# Fitting a nanobody to the accessory protein TnpB

A tyrosine on a β-strand, with a large ring for a binder to lean against, marks this site on the IS66 family insertion sequence element accessory protein TnpB. The structures and outcomes here are all computed, with each effect drawn from a predicted interface score and none tested by experiment.

Target sequence: MEPWIMLFNSFSGLHVYLYRQPTDMRKSFEGLSGIVSSALDANPLSGDVFVFLNKRRDRIKLMLWDRDGFWIFYKRLEKGTFQLPAIDSSMDAVELSYDMLWLMIAGIDSNFIKRRPRYVLKNGTTC

Starting nanobody: QVQLVESGGGLVQPGRSLRLSCAASGYTFSSFGMAWYRQAPGKQRELVASIGRNKPPEYADSVKGRFTISRDNGKNTVYLQMNSLKPEDTAVYYCNVKGFDYWGQGTQVTVSS

Numbering is sequential along each chain, with no antibody scheme. Mutations always belong to the nanobody.

Initially, the nanobody's Phe32 (CDR1) and Phe100 (CDR3) both rest against that tyrosine, the target's Tyr17. Backbone hydrogen bonds join CDR1 to target Asp41 and Asn43, and CDR3 to target Asp92 and Ala93. Each step modifies the current lead, the best design so far.

## 1. G99W/F100T/Y102F

What does G99W/F100T/Y102F do in CDR3? It is predicted to impair binding. The mutations remove the Phe100 ring and the Tyr102 hydroxyl that bonds to target Glu95, while adding bulk at 99. The variant cannot be placed reliably, so its contacts offer no explanation.

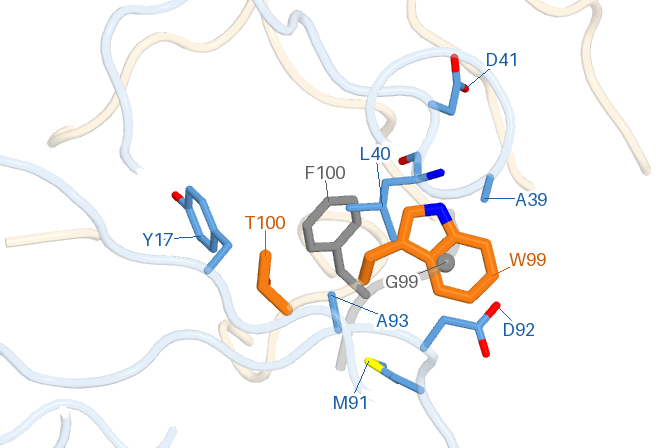
G99W and F100T near target Tyr17, Leu40 and Asp92, with old side chains gray, new ones orange and target residues blue. Throughout, dashed lines are the polar contacts of just the one model drawn; the text goes by what most predictions agree on, which may be fewer bonds.

## 2. F32I/G52P/Y102R

How does F32I/G52P/Y102R fare across the three CDRs? A much weaker binder is expected. Two rings that meet target Tyr17 disappear, and proline restricts the CDR2 backbone near target Asp41. Any of these could matter, but the binding geometry is uncertain.

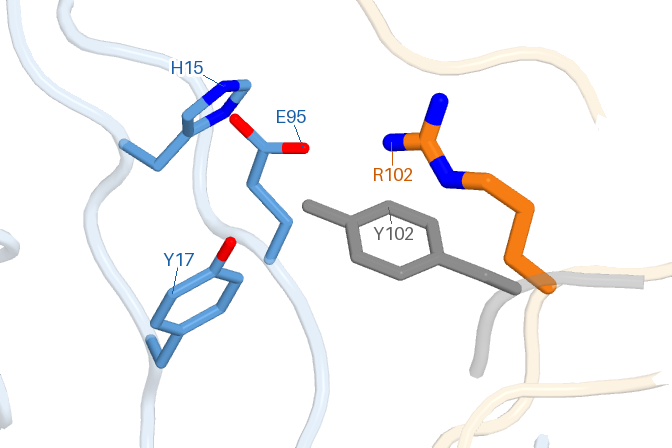
Y102R, overlaid on the earlier design's pose, with target His15, Tyr17 and Glu95.

## 3. F32D

What follows from F32D alone? It is predicted to be very harmful. Phe32 lies against target Tyr17 and Ala42, and a short, charged aspartate probably suits that largely nonpolar spot poorly. No dependable pose emerges to check this.

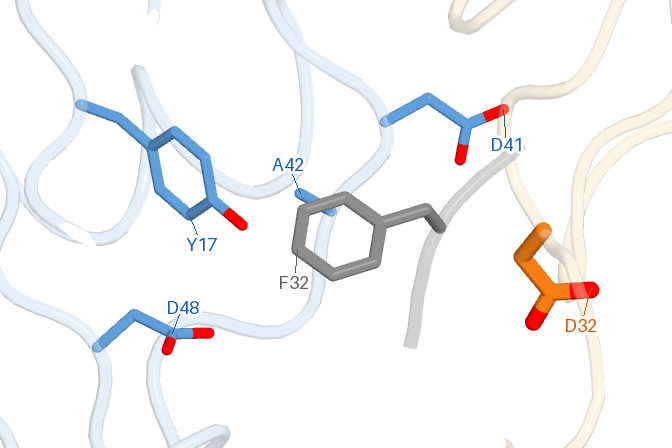
F32D, overlaid on the earlier design's pose, with target Tyr17, Asp41, Ala42 and Asp48.

## 4. G99F

What happens with G99F in CDR3? It is predicted to improve binding greatly and becomes the current lead. Glycine offers only backbone hydrogen bonds to target Asp92 and Ala93. Phenylalanine keeps them and also covers target Ala39, Leu40 and Asp41. The extra buried surface apparently outweighs the loss of the salt bridge from the nanobody's Lys98 to Asp41.

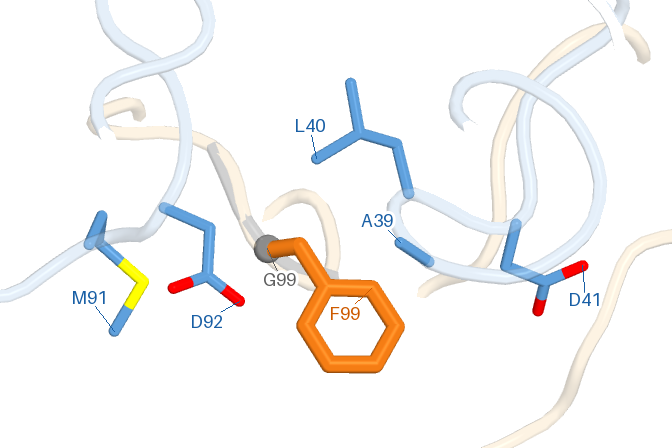
G99F beside target Ala39, Leu40, Asp41 and Asp92.

## 5. F100V

How does F100V play out next door? It is inferior by the score. Phe100 spans target Tyr17, Leu40, Ala42 and Ala93, whereas valine reaches only Tyr17 and Val94. The nanobody's Phe99 shifts toward Tyr17 and Ala42, and the Lys98 salt bridge returns. Even so, valine seems too small to replace the ring.

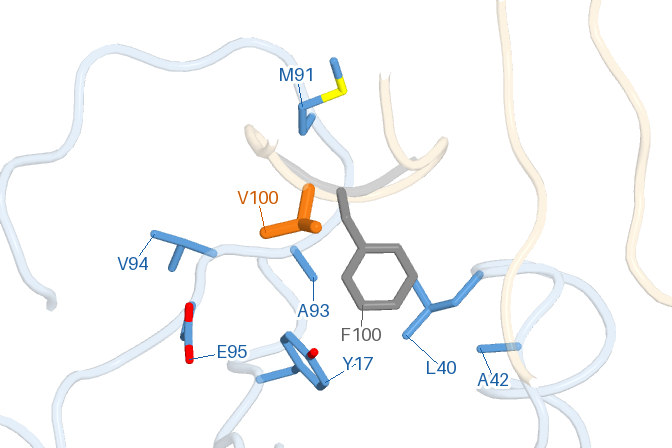
F100V among target Tyr17, Leu40, Ala42, Ala93 and Val94.

## 6. Y27F/N96A/D101E

What comes of Y27F/N96A/D101E? It is predicted to weaken binding sharply. Positions 27 and 96 have little contact before or after. Glu101 keeps aspartate's hydrogen bond to target Ser89, but loses the contact with target Val94 and the backbone bond to Ala93. Its extra methylene may push CDR3 out of alignment, though the mutation is not tested alone.

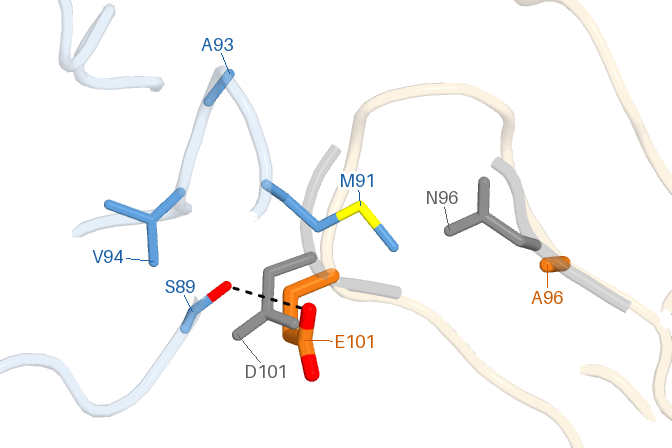
D101E and N96A with target Ser89, Met91, Ala93 and Val94.

## 7. Y27H/G52K/F100Y

Does Y27H/G52K/F100Y change the picture? The variant is far inferior by the score. It alters a residue grazing target His15, puts a long lysine near target Asp41, and adds a hydroxyl to the ring beside target Leu40. Crowding or a buried polar group could be responsible, but the model settles on no clear arrangement.

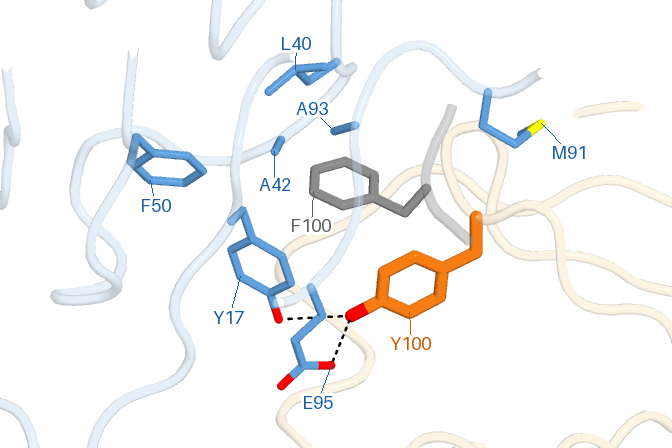
F100Y with target Tyr17, Leu40, Ala42 and Phe50.

## 8. Y27G/R53W/Y102I

Where does Y27G/R53W/Y102I lead? It is expected to be a stronger binder and is carried forward. In CDR2, Trp53 keeps arginine's contacts with target Asp41, Ala42 and Asn43, perhaps covering them better with its flat ring. Gly27 remains peripheral, and Ile102 gives up tyrosine's hydrogen bond to target Glu95 and most of its packing.

Elsewhere, the nanobody's Val2 gains a backbone hydrogen bond with Glu95, and Lys98 bridges to Asp41 again. The credit belongs to the combination.

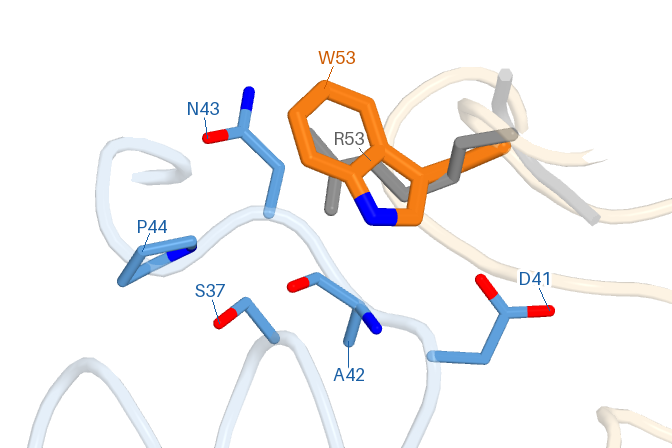
R53W beside target Asp41, Ala42, Asn43 and Pro44.

## 9. F99Q/F100M/D101E

How does CDR3 respond to F99Q/F100M/D101E? The set is predicted to impair binding severely. The backbone bonds survive, but Gln99 loses target Asp41, Met100 loses target Leu40 and Ala42, and Glu101 loses target Met91 and Val94. Thinner packing along the whole segment is the likely cause.

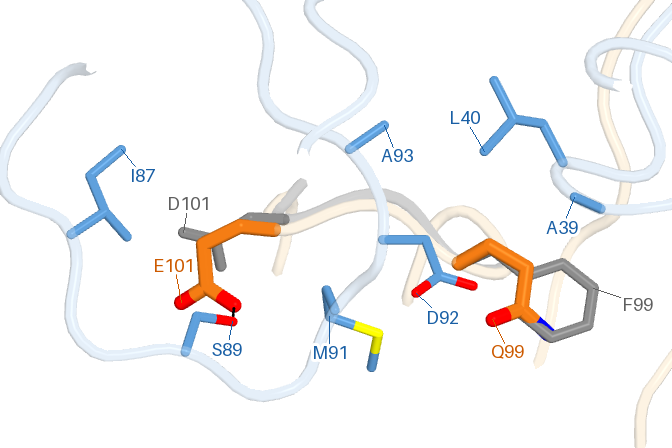
F99Q and D101E with target Leu40, Ser89, Met91 and Asp92.

## 10. F32S

What is the effect of F32S in CDR1? It is predicted to weaken binding greatly. Serine loses phenylalanine's contact with target Tyr17 and only brushes target Asp41 and Ala42. Since serine is neutral, the loss of the ring may explain much of the aspartate result in step 3 too.

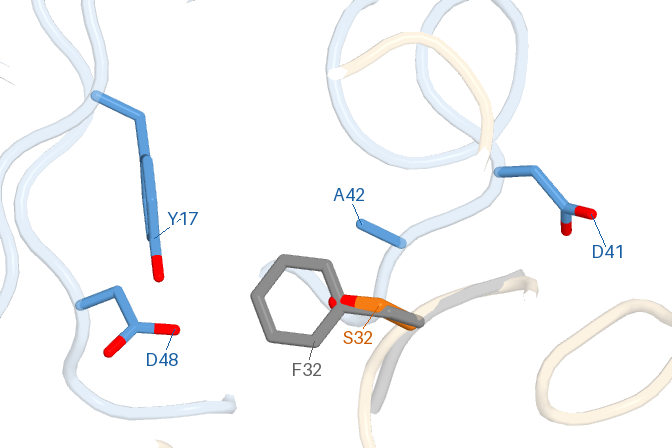
F32S with target Tyr17, Asp41, Ala42 and Asp48.

## 11. F32L/F99L/F100Y

What does F32L/F99L/F100Y make of the three interface phenylalanines? It is expected to be a far weaker binder. Leucine preserves nonpolar character but not the flat shape, and tyrosine adds polarity. These changes may spoil the fit around target Tyr17 and Leu40, although the pose is too uncertain to tell.

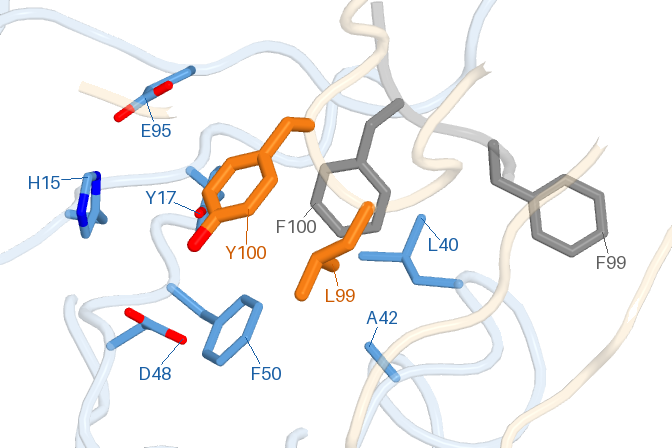
F99L and F100Y, overlaid on the earlier design's pose, with target Tyr17, Leu40, Ala42 and Phe50.

## 12. G52A/K55Y/F99L

How does G52A/K55Y/F99L compare? It is predicted to be strongly harmful. In CDR2, Gly52 and Lys55 only skim the target around Asp41, while Phe99 lies against target Leu40 and Asp41. Losing glycine's flexibility or the ring might matter, but there are no trustworthy new contacts to judge by.

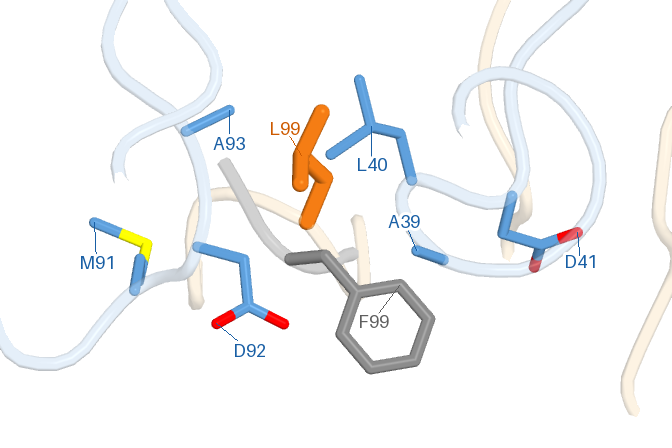
F99L near target Ala39, Leu40, Asp41 and Asp92.

## 13. G27Y/K98Y/F99K

What results from G27Y/K98Y/F99K? It is superior by the score and becomes the current lead. Lys99 keeps the contact with target Leu40 and both backbone bonds, and adds a salt bridge to target Asp92. Lysine plausibly fits because its hydrocarbon stem can lie along the leucine while its charged tip reaches the acid.

Tyr98 gives up the salt bridge to target Asp41, the restored Tyr27 makes only light contact, and the bond from the nanobody's Val2 disappears. The gain cannot be assigned to one mutation.

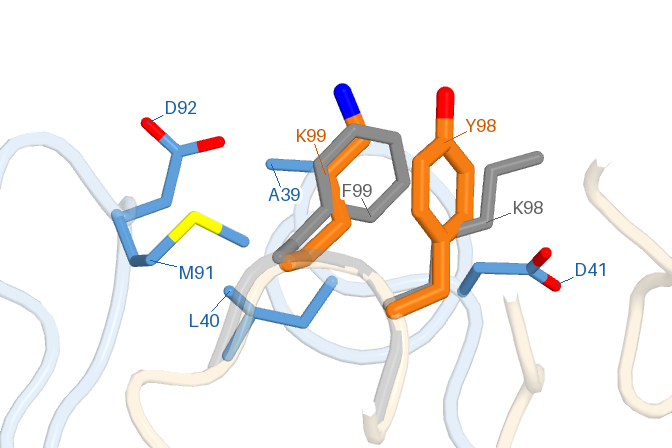
F99K and K98Y with target Leu40, Asp41 and Asp92.

## 14. G52A/K99P/D101N

What happens under G52A/K99P/D101N? Binding is predicted to weaken dramatically. Proline has neither lysine's charge for target Asp92 nor a backbone NH to donate. Asparagine neutralizes the residue facing target Ser89, and alanine again replaces the CDR2 glycine. With no reliable placement, the cause stays open.

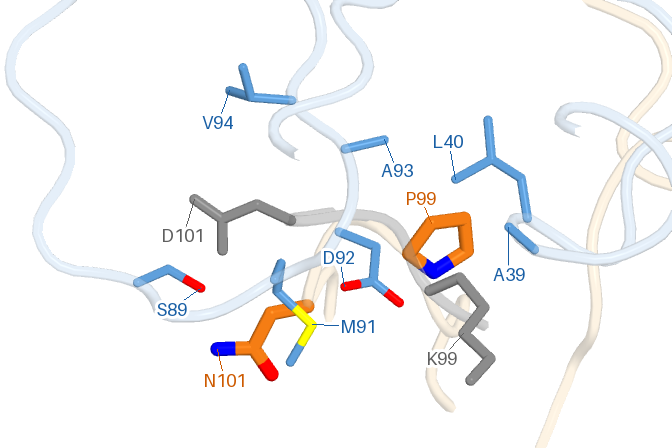
K99P and D101N with target Leu40, Ser89, Asp92 and Ala93.

## 15. F32W/F100M/D101Y

How does F32W/F100M/D101Y turn out? It is far inferior by the score. Trp32 keeps phenylalanine's contacts and adds target Leu40 and Phe50, but Met100 loses target Leu40 and Ala42. Tyr101 reaches target Ile87 while giving up Val94 and the hydrogen bond to Ser89. The new contacts, including those from the nanobody's Lys55 and Tyr98 to target Asp41, seem not to repay the losses.

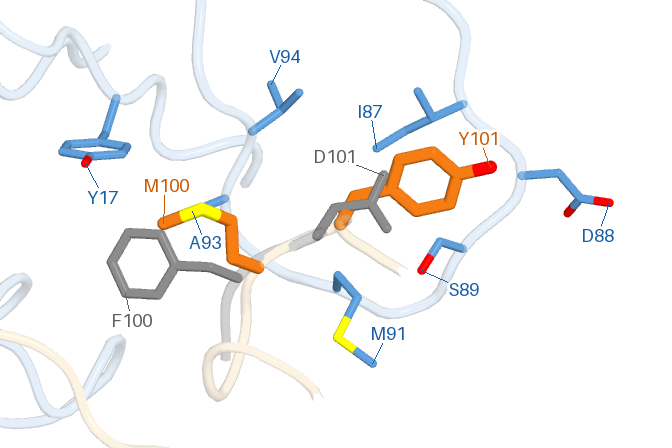
D101Y and F100M with target Tyr17, Ile87, Ser89 and Met91.

## 16. S31V/N96Y/K99R

What does S31V/N96Y/K99R bring? It is predicted to impair binding heavily. Valine adds a branch where Ser31 meets target Asn43, tyrosine adds bulk near target Met91, and arginine keeps the charge at 99 in a broader group. The complex is too poorly defined to show which change matters.

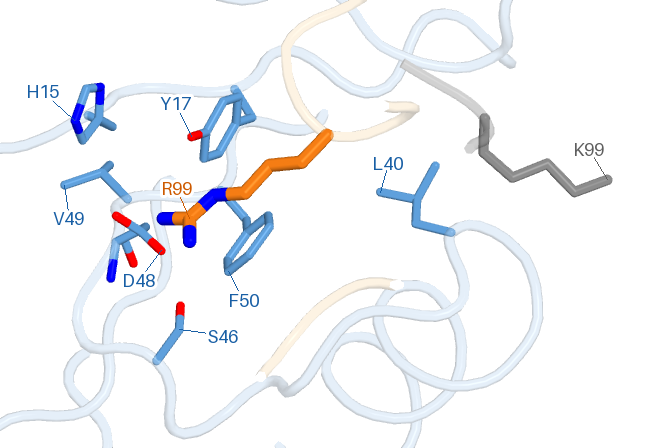
K99R, overlaid on the earlier design's pose, with target Tyr17, Leu40 and Asp48.

## The resulting design

The best design is the lead from step 13, which differs from the start by R53W/K98Y/G99K/Y102I. It is expected to be a much stronger binder, and its interface is predicted with confidence. Trp53 now also lies against target Pro44.

Final nanobody: QVQLVESGGGLVQPGRSLRLSCAASGYTFSSFGMAWYRQAPGKQRELVASIGWNKPPEYADSVKGRFTISRDNGKNTVYLQMNSLKPEDTAVYYCNVYKFDIWGQGTQVTVSS

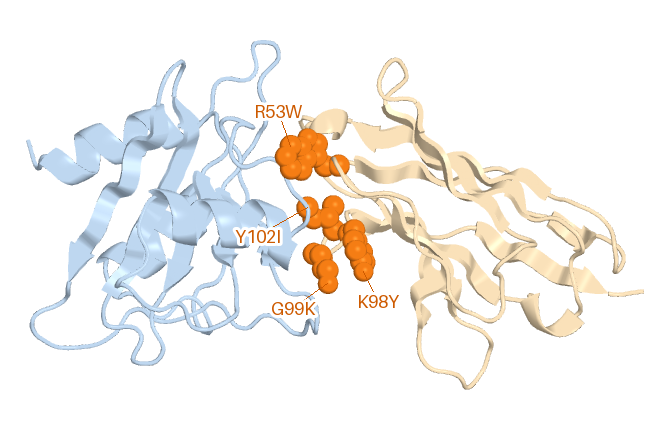
The final complex, with the target pale blue, the nanobody pale orange and side chains that differ from the start as orange spheres.

## What this target wants

The predictions favor phenylalanine at nanobody positions 32 and 100, both against target Tyr17 and Ala42. Single mutations support this: small or charged residues at 32 and valine at 100 all score lower.

Position 99 favors a side chain that covers target Leu40 while preserving the backbone bonds to Asp92 and Ala93. Phenylalanine helps on its own, and lysine adds a salt bridge in the best design. Other replacements there appear only in lower-scoring combinations.

With less direct evidence, the predictions favor aspartate at 101 for target Ser89, Met91 and Val94, tryptophan at 53 over the target loop from Asp41 to Pro44, and glycine at 52. Positions 27, 98 and 102 look more tolerant. Avoid shrinking the two central rings, disturbing the CDR1 and CDR3 backbone bonds, or assuming that a larger side chain with more contacts will score better.